# Antibody Fv variants against rat prolactin-inducible protein homolog

The target is prolactin-inducible protein homolog from Rattus norvegicus.

Target sequence: QDNETIPQPLLFQLNVPSTPDENQEVDMSLTLQTQYKECLVVKAYLISNTPVDGGFNYIQTRCICNDHPTTLYWTFVVTQTLTFRIMVDIVKDKGICPNNVAVVPISGNRYFTDRTVYVN

Starting Fv, numbered sequentially along each chain: VH: QITLKESGPTLVKPTQTLTLTCSFSGFSLSTSKVDVGWIRQPPGKALEWLALIFPSDLEFHTTSLKTRLTISKDTSKNQVVLTMTNMDPVDTATYYCARLYVNYDVNGPYFDIWGQGTTVTVSS VL: ELVLTQPPSVSAAPGQKVTISCSGSSSKLEELEISWYQQLPGTAPKLLIYDNDKRASGIPDRFSGSKSGTSATLGITGLQTGDEADYYCGTQELPKYVSVFGGGTELTVL

Co-folded model of the target and the binder:
Amino acid sequence: QDNETIPQPLLFQLNVPSTPDENQEVDMSLTLQTQYKECLVVKAYLISNTPVDGGFNYIQTRCICNDHPTTLYWTFVVTQTLTFRIMVDIVKDKGICPNNVAVVPISGNRYFTDRTVYVN
Amino acid sequence: QITLKESGPTLVKPTQTLTLTCSFSGFSLSTSKVDVGWIRQPPGKALEWLALIFPSDLEFHTTSLKTRLTISKDTSKNQVVLTMTNMDPVDTATYYCARLYVNYDVNGPYFDIWGQGTTVTVSS
Amino acid sequence: ELVLTQPPSVSAAPGQKVTISCSGSSSKLEELEISWYQQLPGTAPKLLIYDNDKRASGIPDRFSGSKSGTSATLGITGLQTGDEADYYCGTQELPKYVSVFGGGTELTVL
């Protein structure tokens, strides 16, 4: 219950348009930065209960380090109002960070937030 | 403490629609980052996951029953509602609601709190 | 679609150790977390293990979990007659975000 006294290892900033027109391309960005001195390997992906073709299904695995923020992008087309969950998992994958210097925390390896894109 | 309780009819006729309610005590659906699910168990058989609803109202359903299931949430009543259309005798089962715990302090989600279950018989 | 396979039954004498396996049909399971549930006769399931190997609150340390590759194992040592139950493994298949349970294992303590 005292989670505010334990720093989260991953800072999380999302930018998604809230009201595109039907069939318009949506550009979404997620900016990540670790609070750990060491780097993290993250896997980021989107979850929805309706099919969304193309870039929505892009699963991104990236090296995230403390020395600057890293921005991940998705581009997809919406045909109707879409609610989705953005997942960011800290993973063990090798070969993603230079010299394999990334760490995996003992816990706190799954981050998420939900968003709705309303179509005019 | 936190408890979940299922309620609804115990007997339903074939083709009717089943509506089950899951009521939460000691926990707020409006303030929590948890998902709520429904699981059923036919007599003597395995657990079968049915549906899940996120705090954002995003819904997921088991593929085989997707067209028959609706799940909704009434945060003012602290309740989750499952609706299942066109009931058949093979749908006779004990129905459980459960909290799927999802938070940054765990690596994977899991059903940490279950209701006691309610038995629904589908018969003429 | 991911399927979790468990032996239908296992048995052992009081005081002994038993293991219950849970095998995934897909390499996806390598990246997913397994939970284990105990269902005593006539009762609702209860969480035993989450995140592959972590015990839920109040679960004695004679219950343990592990996962390697596409296979997970629930271990029970110091077996007691009160452990007679059905045991289920479970996970969430991502990115579909659907829950999957194994077929269950009936534990008999002889």

Every structure and binding outcome here is computed by a model, and none is measured.

## Glycine in place of heavy-chain Asn103, glutamate in place of light-chain Lys54

This variant is predicted to associate about as readily as the parent sequence (the best design so far, here the starting Fv), so neither edit is kept. Both positions are peripheral. Heavy-chain Asn103 in CDR-H3 grazes target Arg110 and Phe112, and glycine grazes only Arg110. The CDR-L2 edit loses a faint contact with target Ile106.

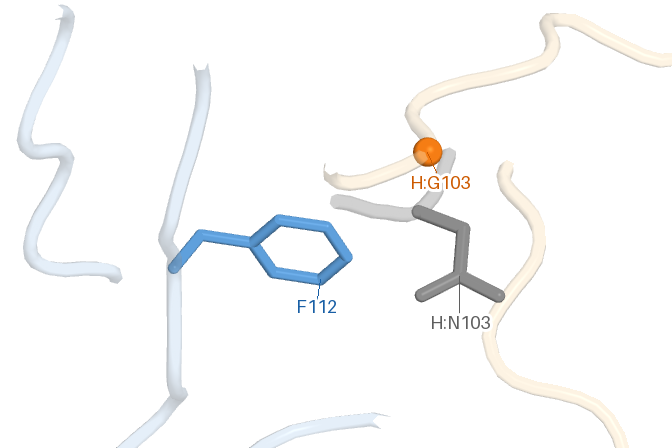
Glycine in place of heavy-chain Asn103 near target Phe112, with the old side chain gray, the new residue orange and the target blue. The close-ups each come from a single predicted structure, whose polar contacts are dashed; the text follows the consensus of the predictions, so the two can differ.

## Tyrosine in place of heavy-chain Asp35 and light-chain Pro95, threonine in place of heavy-chain Ser56

When these edits enter the parent sequence, predicted binding is greatly weakened, and they are dropped. Beforehand, heavy-chain Asp35 in CDR-H1 forms a salt bridge with target Arg85, heavy-chain Ser56 in CDR-H2 hydrogen-bonds to target Asp114, and light-chain Pro95 in CDR-L3 rests against target Tyr45. The variant cannot be placed reliably. Trading the charge pair for a bulky neutral ring is a plausible cause.

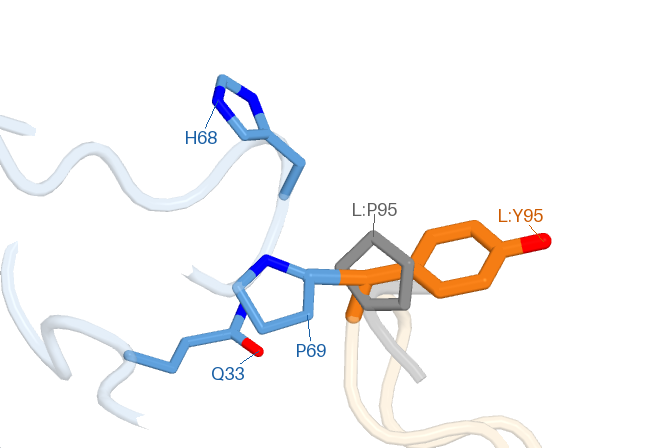
Tyrosine in place of light-chain Pro95 with target Gln33, His68 and Pro69, the old binder overlaid on the new pose.

## Leucine in place of heavy-chain Phe60, isoleucine in place of light-chain Pro95

The prediction reads as a probable loss in affinity, and the parent sequence stands. Heavy-chain Phe60 in CDR-H2 normally lies against target Ile47, and the proline against target Tyr45. The new pose is too uncertain to interpret, though leucine may cover that hydrophobic surface less well than a broad ring.

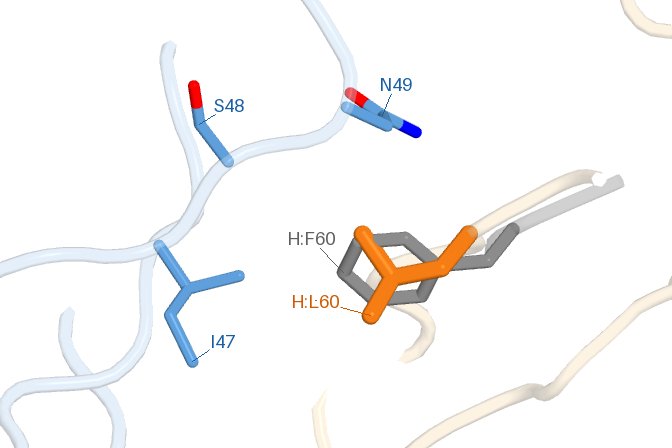
Leucine in place of heavy-chain Phe60, with target Ile47, Ser48 and Asn49.

## Glutamine and leucine in place of heavy-chain Asp35 and Phe60, methionine in place of light-chain Leu94

The model expects binding to fall steeply, and nothing is kept. No dependable pose emerges, but neutral glutamine cannot reproduce the salt bridge to target Arg85, and the ring over target Ile47 is again missing. Light-chain Leu94 in CDR-L3 only brushes target Tyr45 and Arg110, making its replacement a less likely cause.

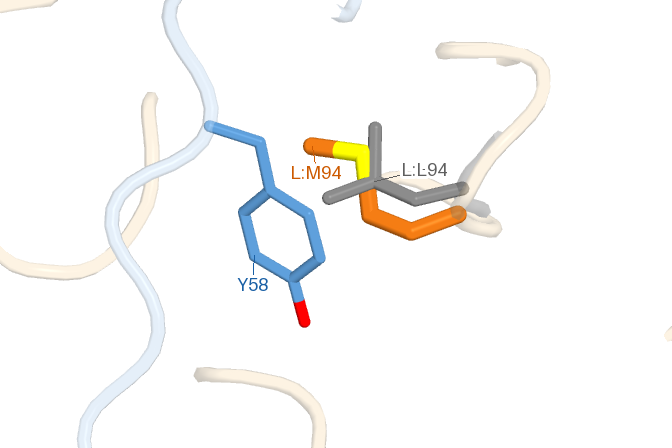
Methionine in place of light-chain Leu94 with target Tyr58, the old binder overlaid on the new pose.

## Serine in place of heavy-chain Tyr104, aspartate in place of light-chain Glu31

The call is that predicted binding is flat, so the parent sequence stays. In CDR-H3, serine keeps tyrosine's contact with target Tyr111 but loses its backbone hydrogen bond to target Gly108. In CDR-L1, the shorter acid loses the salt bridge to target Lys43 and remains near the like charge of target Asp93. New CDR-H3 hydrogen bonds to target Asp2 and Gly108 may compensate.

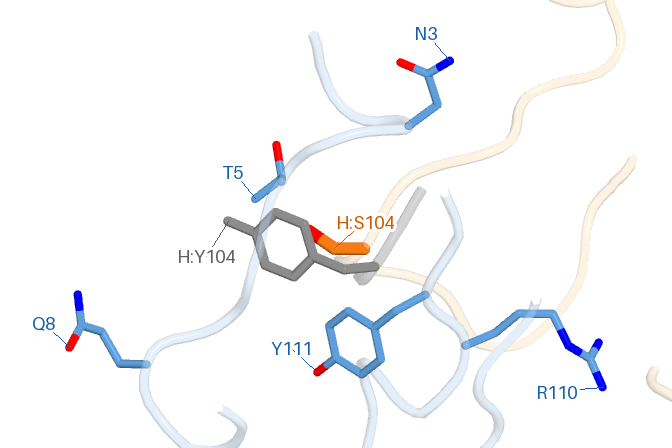
Serine in place of heavy-chain Tyr104, with target Gln8, Arg110 and Tyr111.

## Proline in place of heavy-chain Tyr104 and Asn107

This variant should, by prediction, associate about as readily as the parent sequence, and is set aside. Heavy-chain Pro104 meets target Ile6, and its backbone bonding shifts from target Gly108 to Asn109 and Arg110. Heavy-chain Pro107 loses asparagine's contacts with target Asn109 but retains the backbone bond to Arg110. This part of CDR-H3 seems to work largely through its backbone.

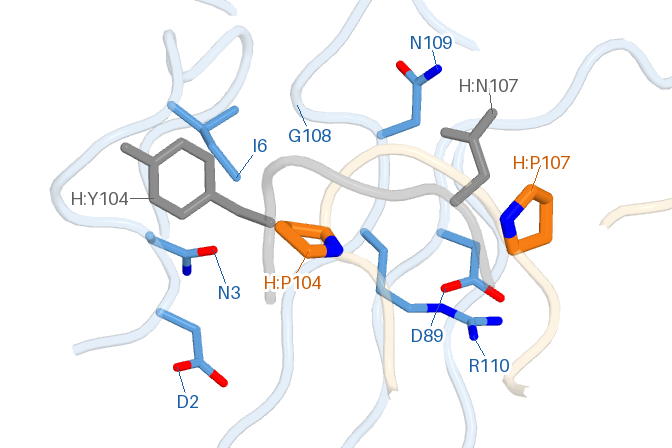
Prolines in place of heavy-chain Tyr104 and Asn107, with target Ile6, Gly108, Asn109 and Arg110.

## Leucine in place of heavy-chain Phe54, alanine and aspartate in place of light-chain Glu30 and Glu31

With these edits introduced, modelled binding is essentially unchanged, and none is retained. Leucine in CDR-H2 lies against target Arg85 as phenylalanine does, suggesting that a ring is unnecessary. Light-chain position 30 has no stable contact either way. Light-chain Asp31 loses the bridge to target Lys43, perhaps offset by one between heavy-chain Lys33 and target Asp2.

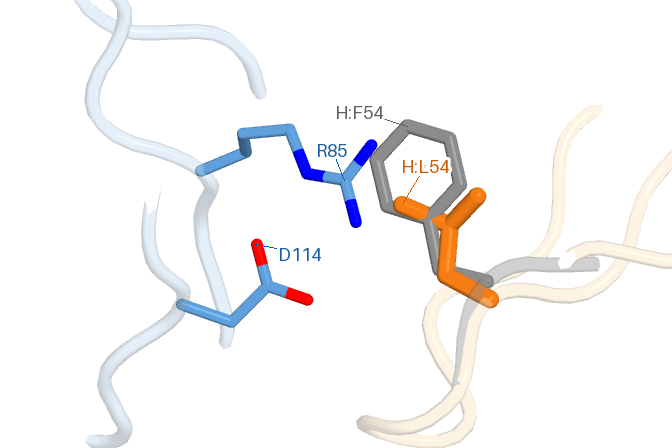
Leucine in place of heavy-chain Phe54, with target Arg85 and Asp114.

## Phenylalanine in place of heavy-chain Asn107, isoleucine in place of light-chain Pro95

The prediction points to a probable gain in affinity, and this variant becomes the parent sequence. Phenylalanine gives up a hydrogen bond to target Asn109 but spreads across target Lys92, Val104 and Asn109, keeping the backbone bond to Arg110. Isoleucine retains target Tyr45 and also reaches Ile59. Both edits plausibly bury more nonpolar surface, though their contributions are not separated.

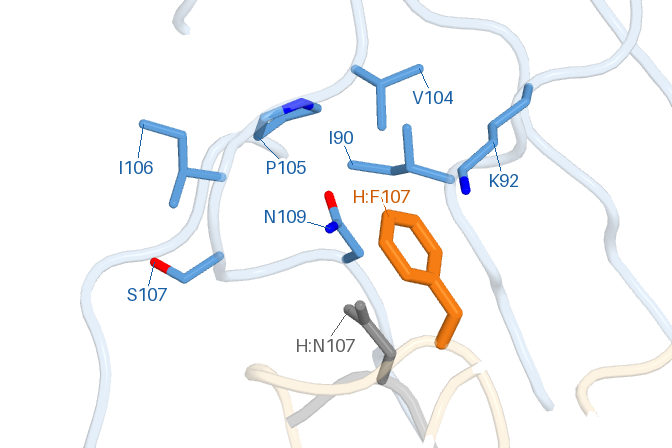
Phenylalanine in place of heavy-chain Asn107, with target Lys92, Val104 and Asn109.

## Histidine and threonine in place of heavy-chain Leu58 and Tyr104

For this pair, the model expects binding to fall sharply, and both are discarded. Heavy-chain Leu58 in CDR-H2 normally nestles among target Asn49, Thr83 and Phe84, while the tyrosine meets target Gln8 and Gly108 through Arg110. The variant has no trustworthy pose. Since serine and proline are tolerated at heavy-chain 104, the more polar histidine is the likelier cause, although threonine is not cleared.

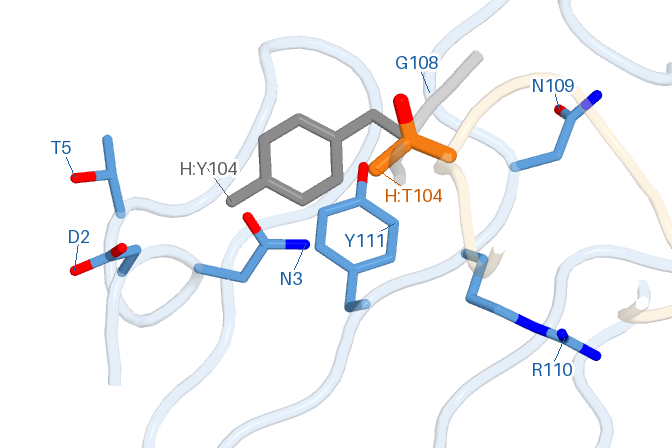
Threonine in place of heavy-chain Tyr104, with target Gly108 through Tyr111.

## Tyrosine and glutamine in place of heavy-chain Glu59 and Arg99

The computed call is flat binding, leaving the parent sequence in place. Heavy-chain position 59 in CDR-H2 bonds to target Asn49 through its backbone, which tyrosine supplies as well as glutamate. Neither arginine nor glutamine at the base of CDR-H3 holds a lasting target contact.

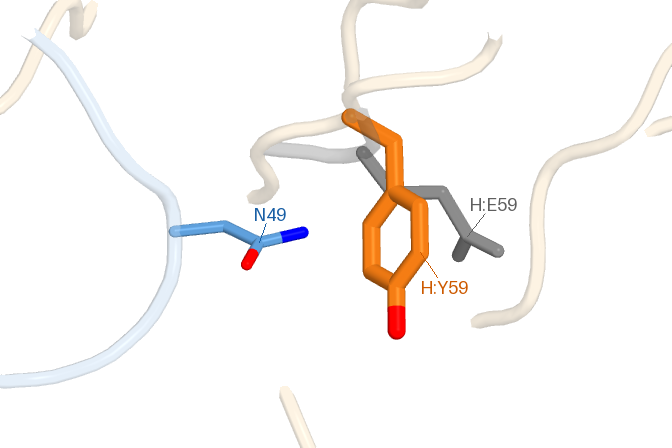
Tyrosine in place of heavy-chain Glu59, with target Asn49.

## Glycine in place of heavy-chain Asn103, aspartate in place of light-chain Glu31

This variant is predicted to associate more readily than the parent sequence and replaces it. Glycine skims target Arg110 just as asparagine does. Aspartate keeps the salt bridge to target Lys43 while sitting near the like-charged target Asp93. These contacts do not explain the gain, and each edit appears earlier in a neutral variant, so context may matter.

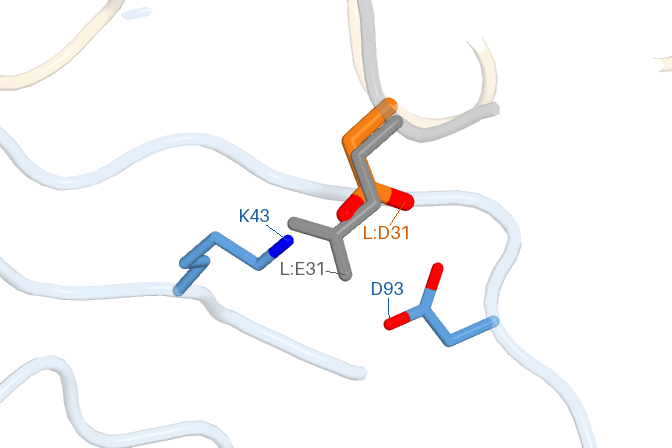
Aspartate in place of light-chain Glu31, with target Lys43 and Asp93.

## Asparagine and threonine in place of heavy-chain Gly103 and Val106, proline in place of light-chain Ile95

When these edits are made, predicted binding is weakened, so they are dropped. Proline loses target Ile59 and only grazes Tyr45, while the bridge from light-chain Asp31 to target Lys43 disappears. Asparagine gains a hydrogen bond to target Asn3, and heavy-chain position 106 stays marginal. The lost packing and charge pair may outweigh new contacts at the target's N-terminus.

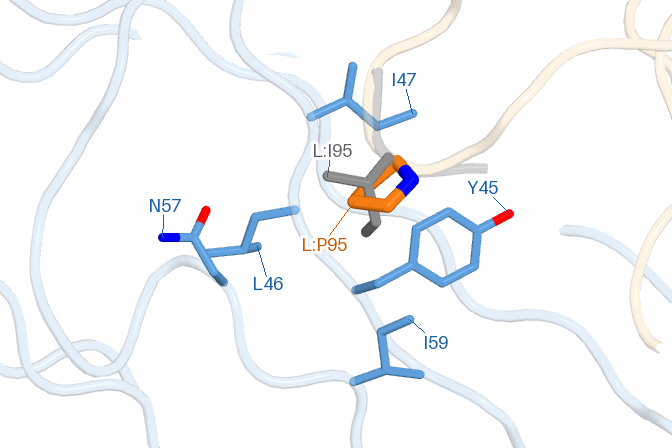
Proline in place of light-chain Ile95, with target Tyr45, Ile47 and Ile59.

## Leucine and serine in place of heavy-chain Phe60 and Tyr104, tyrosine in place of light-chain Leu94

The modelled result is probably a loss in affinity, and the parent sequence stays. Heavy-chain Leu60 keeps target Ile47 and Asn49 but loses Ser48. Serine shifts the backbone bonds from target Asn109 and Arg110 to Gly108 and Asn109. Light-chain Tyr94 adds target Lys43 to its Tyr45 contact, but light-chain Ile95 comes off that ring. Thinner packing over this face may be responsible.

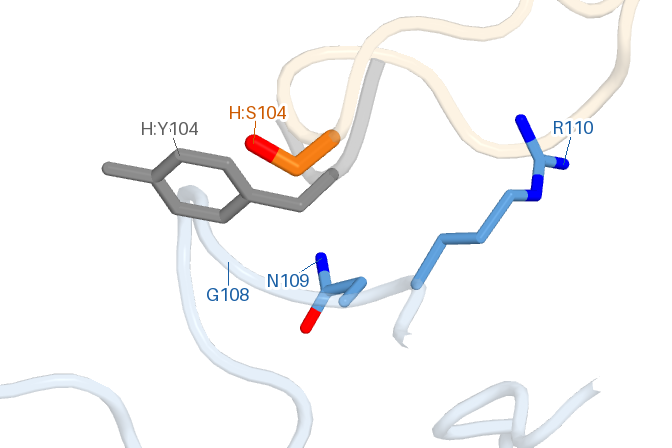
Serine in place of heavy-chain Tyr104, with target Gly108, Asn109 and Arg110.

## Leucine in place of heavy-chain Phe54 and Phe60, serine in place of heavy-chain Tyr104

The model expects binding to fall, and the edits are not kept. Heavy-chain Leu54 holds target Arg85 but loses Ile47, heavy-chain Leu60 again loses target Ser48, and serine makes the same backbone shift. Light-chain Ile95 again leaves target Tyr45. Heavy-chain Leu60 recurs in weakened variants, which implicates it without isolating it.

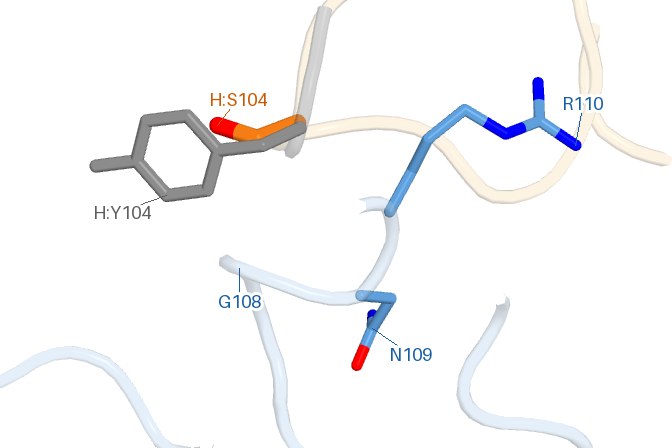
Serine in place of heavy-chain Tyr104, beside target Gly108 through Arg110.

## Tyrosine, serine and threonine in place of heavy-chain Asp35, Phe60 and Asp105

The call is that predicted binding is far down, and all three are discarded. The complex cannot be modelled with confidence. The edits remove both the acid paired with target Arg85 and the ring covering target Ile47 through Asn49. Heavy-chain Asp105 in CDR-H3 only skirts target Ser107 and Gly108, so it probably matters less.

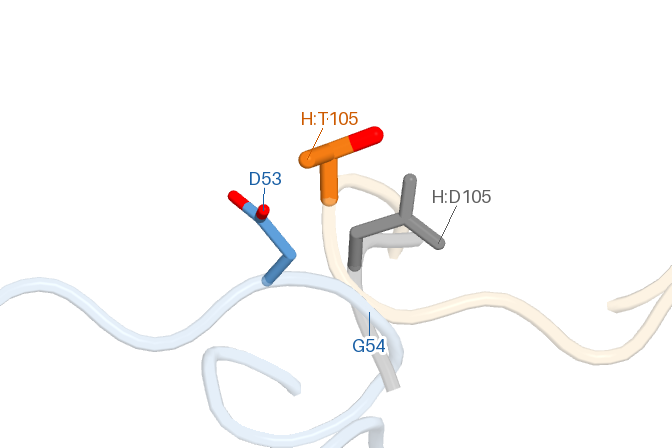
Threonine in place of heavy-chain Asp105 with target Asp53 and Gly54, the old binder overlaid on the new pose.

## Serine in place of heavy-chain Tyr104, valine in place of light-chain Ile34

This variant is expected to associate about as readily as the parent sequence, which is retained. Serine pairs its backbone with target Gly108 and Asn109 instead of Asn109 and Arg110, and adds hydrogen bonds to target Gln1 and Asp2. Light-chain position 34 in CDR-L1 has no persistent contact either way. The tyrosine ring again looks dispensable.

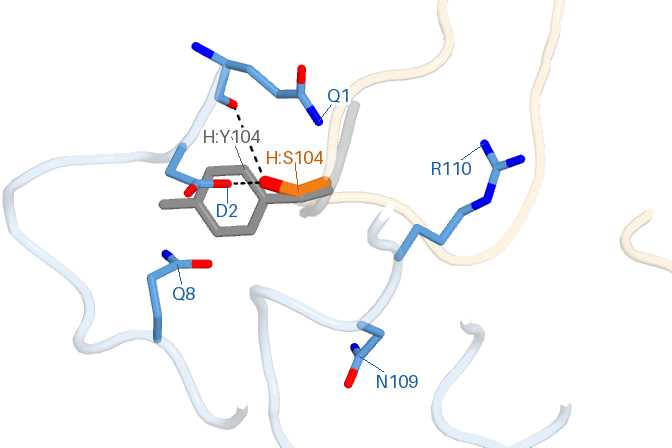
Serine in place of heavy-chain Tyr104, with target Gln1, Asp2, Asn109 and Arg110.

## Glutamate, leucine and serine in place of heavy-chain Lys33, Phe54 and Pro109

When these edits enter the parent sequence, predicted binding is improved, and all three carry forward. Serine in CDR-H3 hydrogen-bonds to target Arg110, which proline hardly reaches, and the backbone of heavy-chain Gly108 joins in. Leucine keeps target Arg85 but loses Ile47, and light-chain Tyr97 regains a hydrogen bond to that arginine. Heavy-chain position 33 in CDR-H1 has no stable contact before or after. The added hydrogen bonds may explain the gain, but no edit is isolated.

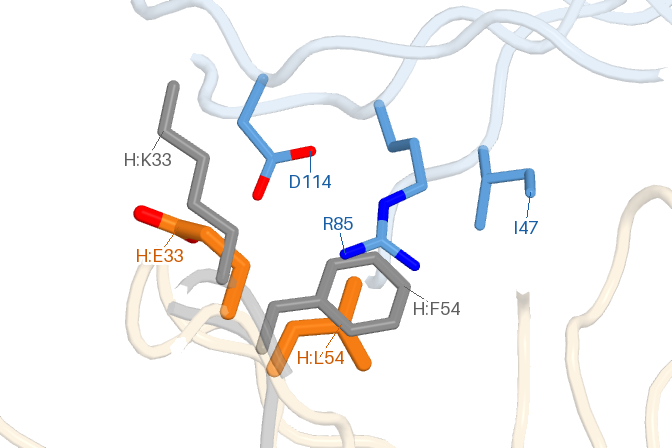
Leucine and glutamate in place of heavy-chain Phe54 and Lys33, with target Ile47, Arg85 and Asp114.

## Serine and asparagine in place of heavy-chain Tyr104 and Phe107, asparagine in place of light-chain Leu32

The prediction suggests no real difference in affinity, and the parent sequence stands. Serine preserves the backbone bonds to target Asn109 and Arg110. Heavy-chain Asn107 exchanges the ring's contacts with target Lys92, Val104 and Asn109 for a hydrogen bond to the backbone of target Ile90, which may compensate. Light-chain position 32 in CDR-L1 remains without a lasting contact.

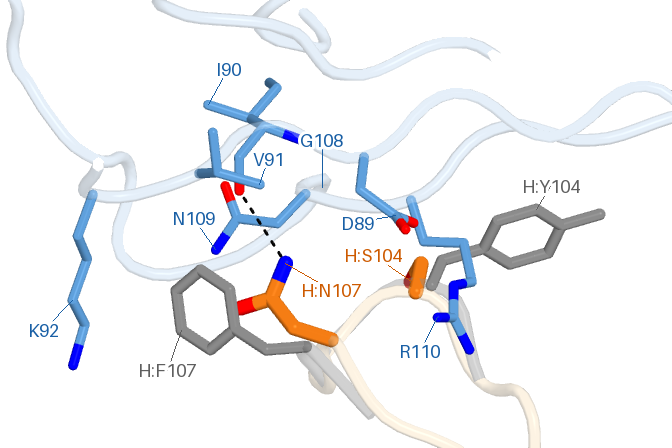
Asparagine and serine in place of heavy-chain Phe107 and Tyr104, with target Ile90, Lys92, Asn109 and Arg110.

## The resulting design and what the target favors

The best design carries heavy-chain Glu33, Leu54, Gly103, Phe107 and Ser109 with light-chain Asp31 and Ile95. It is predicted to bind far better than the starting Fv, and its interface is modelled with moderate confidence.

Final sequence: VH: QITLKESGPTLVKPTQTLTLTCSFSGFSLSTSEVDVGWIRQPPGKALEWLALILPSDLEFHTTSLKTRLTISKDTSKNQVVLTMTNMDPVDTATYYCARLYVGYDVFGSYFDIWGQGTTVTVSS VL: ELVLTQPPSVSAAPGQKVTISCSGSSSKLEDLEISWYQQLPGTAPKLLIYDNDKRASGIPDRFSGSKSGTSATLGITGLQTGDEADYYCGTQELIKYVSVFGGGTELTVL

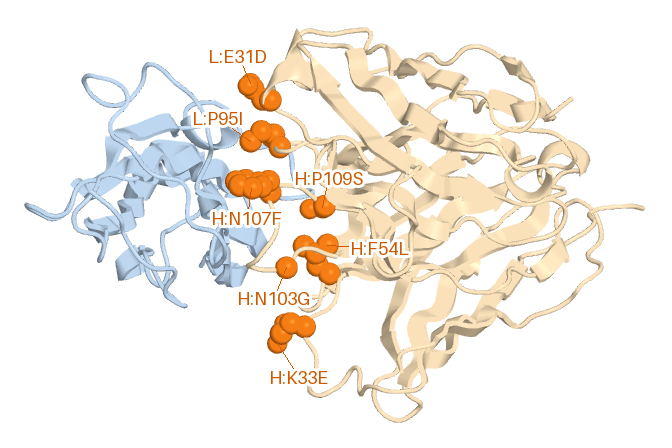
The whole final complex, with the target pale blue, the binder pale orange and side chains that differ from the start as orange spheres.

Every variant combines edits, so preferences at single positions are inferences. The predictions favor aspartate at heavy-chain 35 opposite target Arg85, supported by leucine or phenylalanine at heavy-chain 54 and by light-chain Tyr97. They also favor broad hydrophobic cover: heavy-chain Phe60 over target Ile47 through Asn49, heavy-chain Leu58 on target Thr83 and Phe84, and light-chain Ile95 across target Tyr45 and Ile59. Heavy-chain Ser56 and Val102 meet target Asp114 and Phe112, though their requirements are less explored.

Along target Asn109 and Arg110, the predictions favor CDR-H3 backbone hydrogen bonds plus a small hydroxyl side chain at heavy-chain 109. Side chains are freer at heavy-chain 104 and 107, as at heavy-chain 59 in CDR-H2. An acid at light-chain 31 can pair with target Lys43, although that bridge appears expendable.

The edits to avoid are those that accompany predicted losses: neutral replacements for heavy-chain Asp35, smaller side chains in place of heavy-chain Phe60 and, on thinner evidence, histidine at heavy-chain 58 or a return to proline at light-chain 95.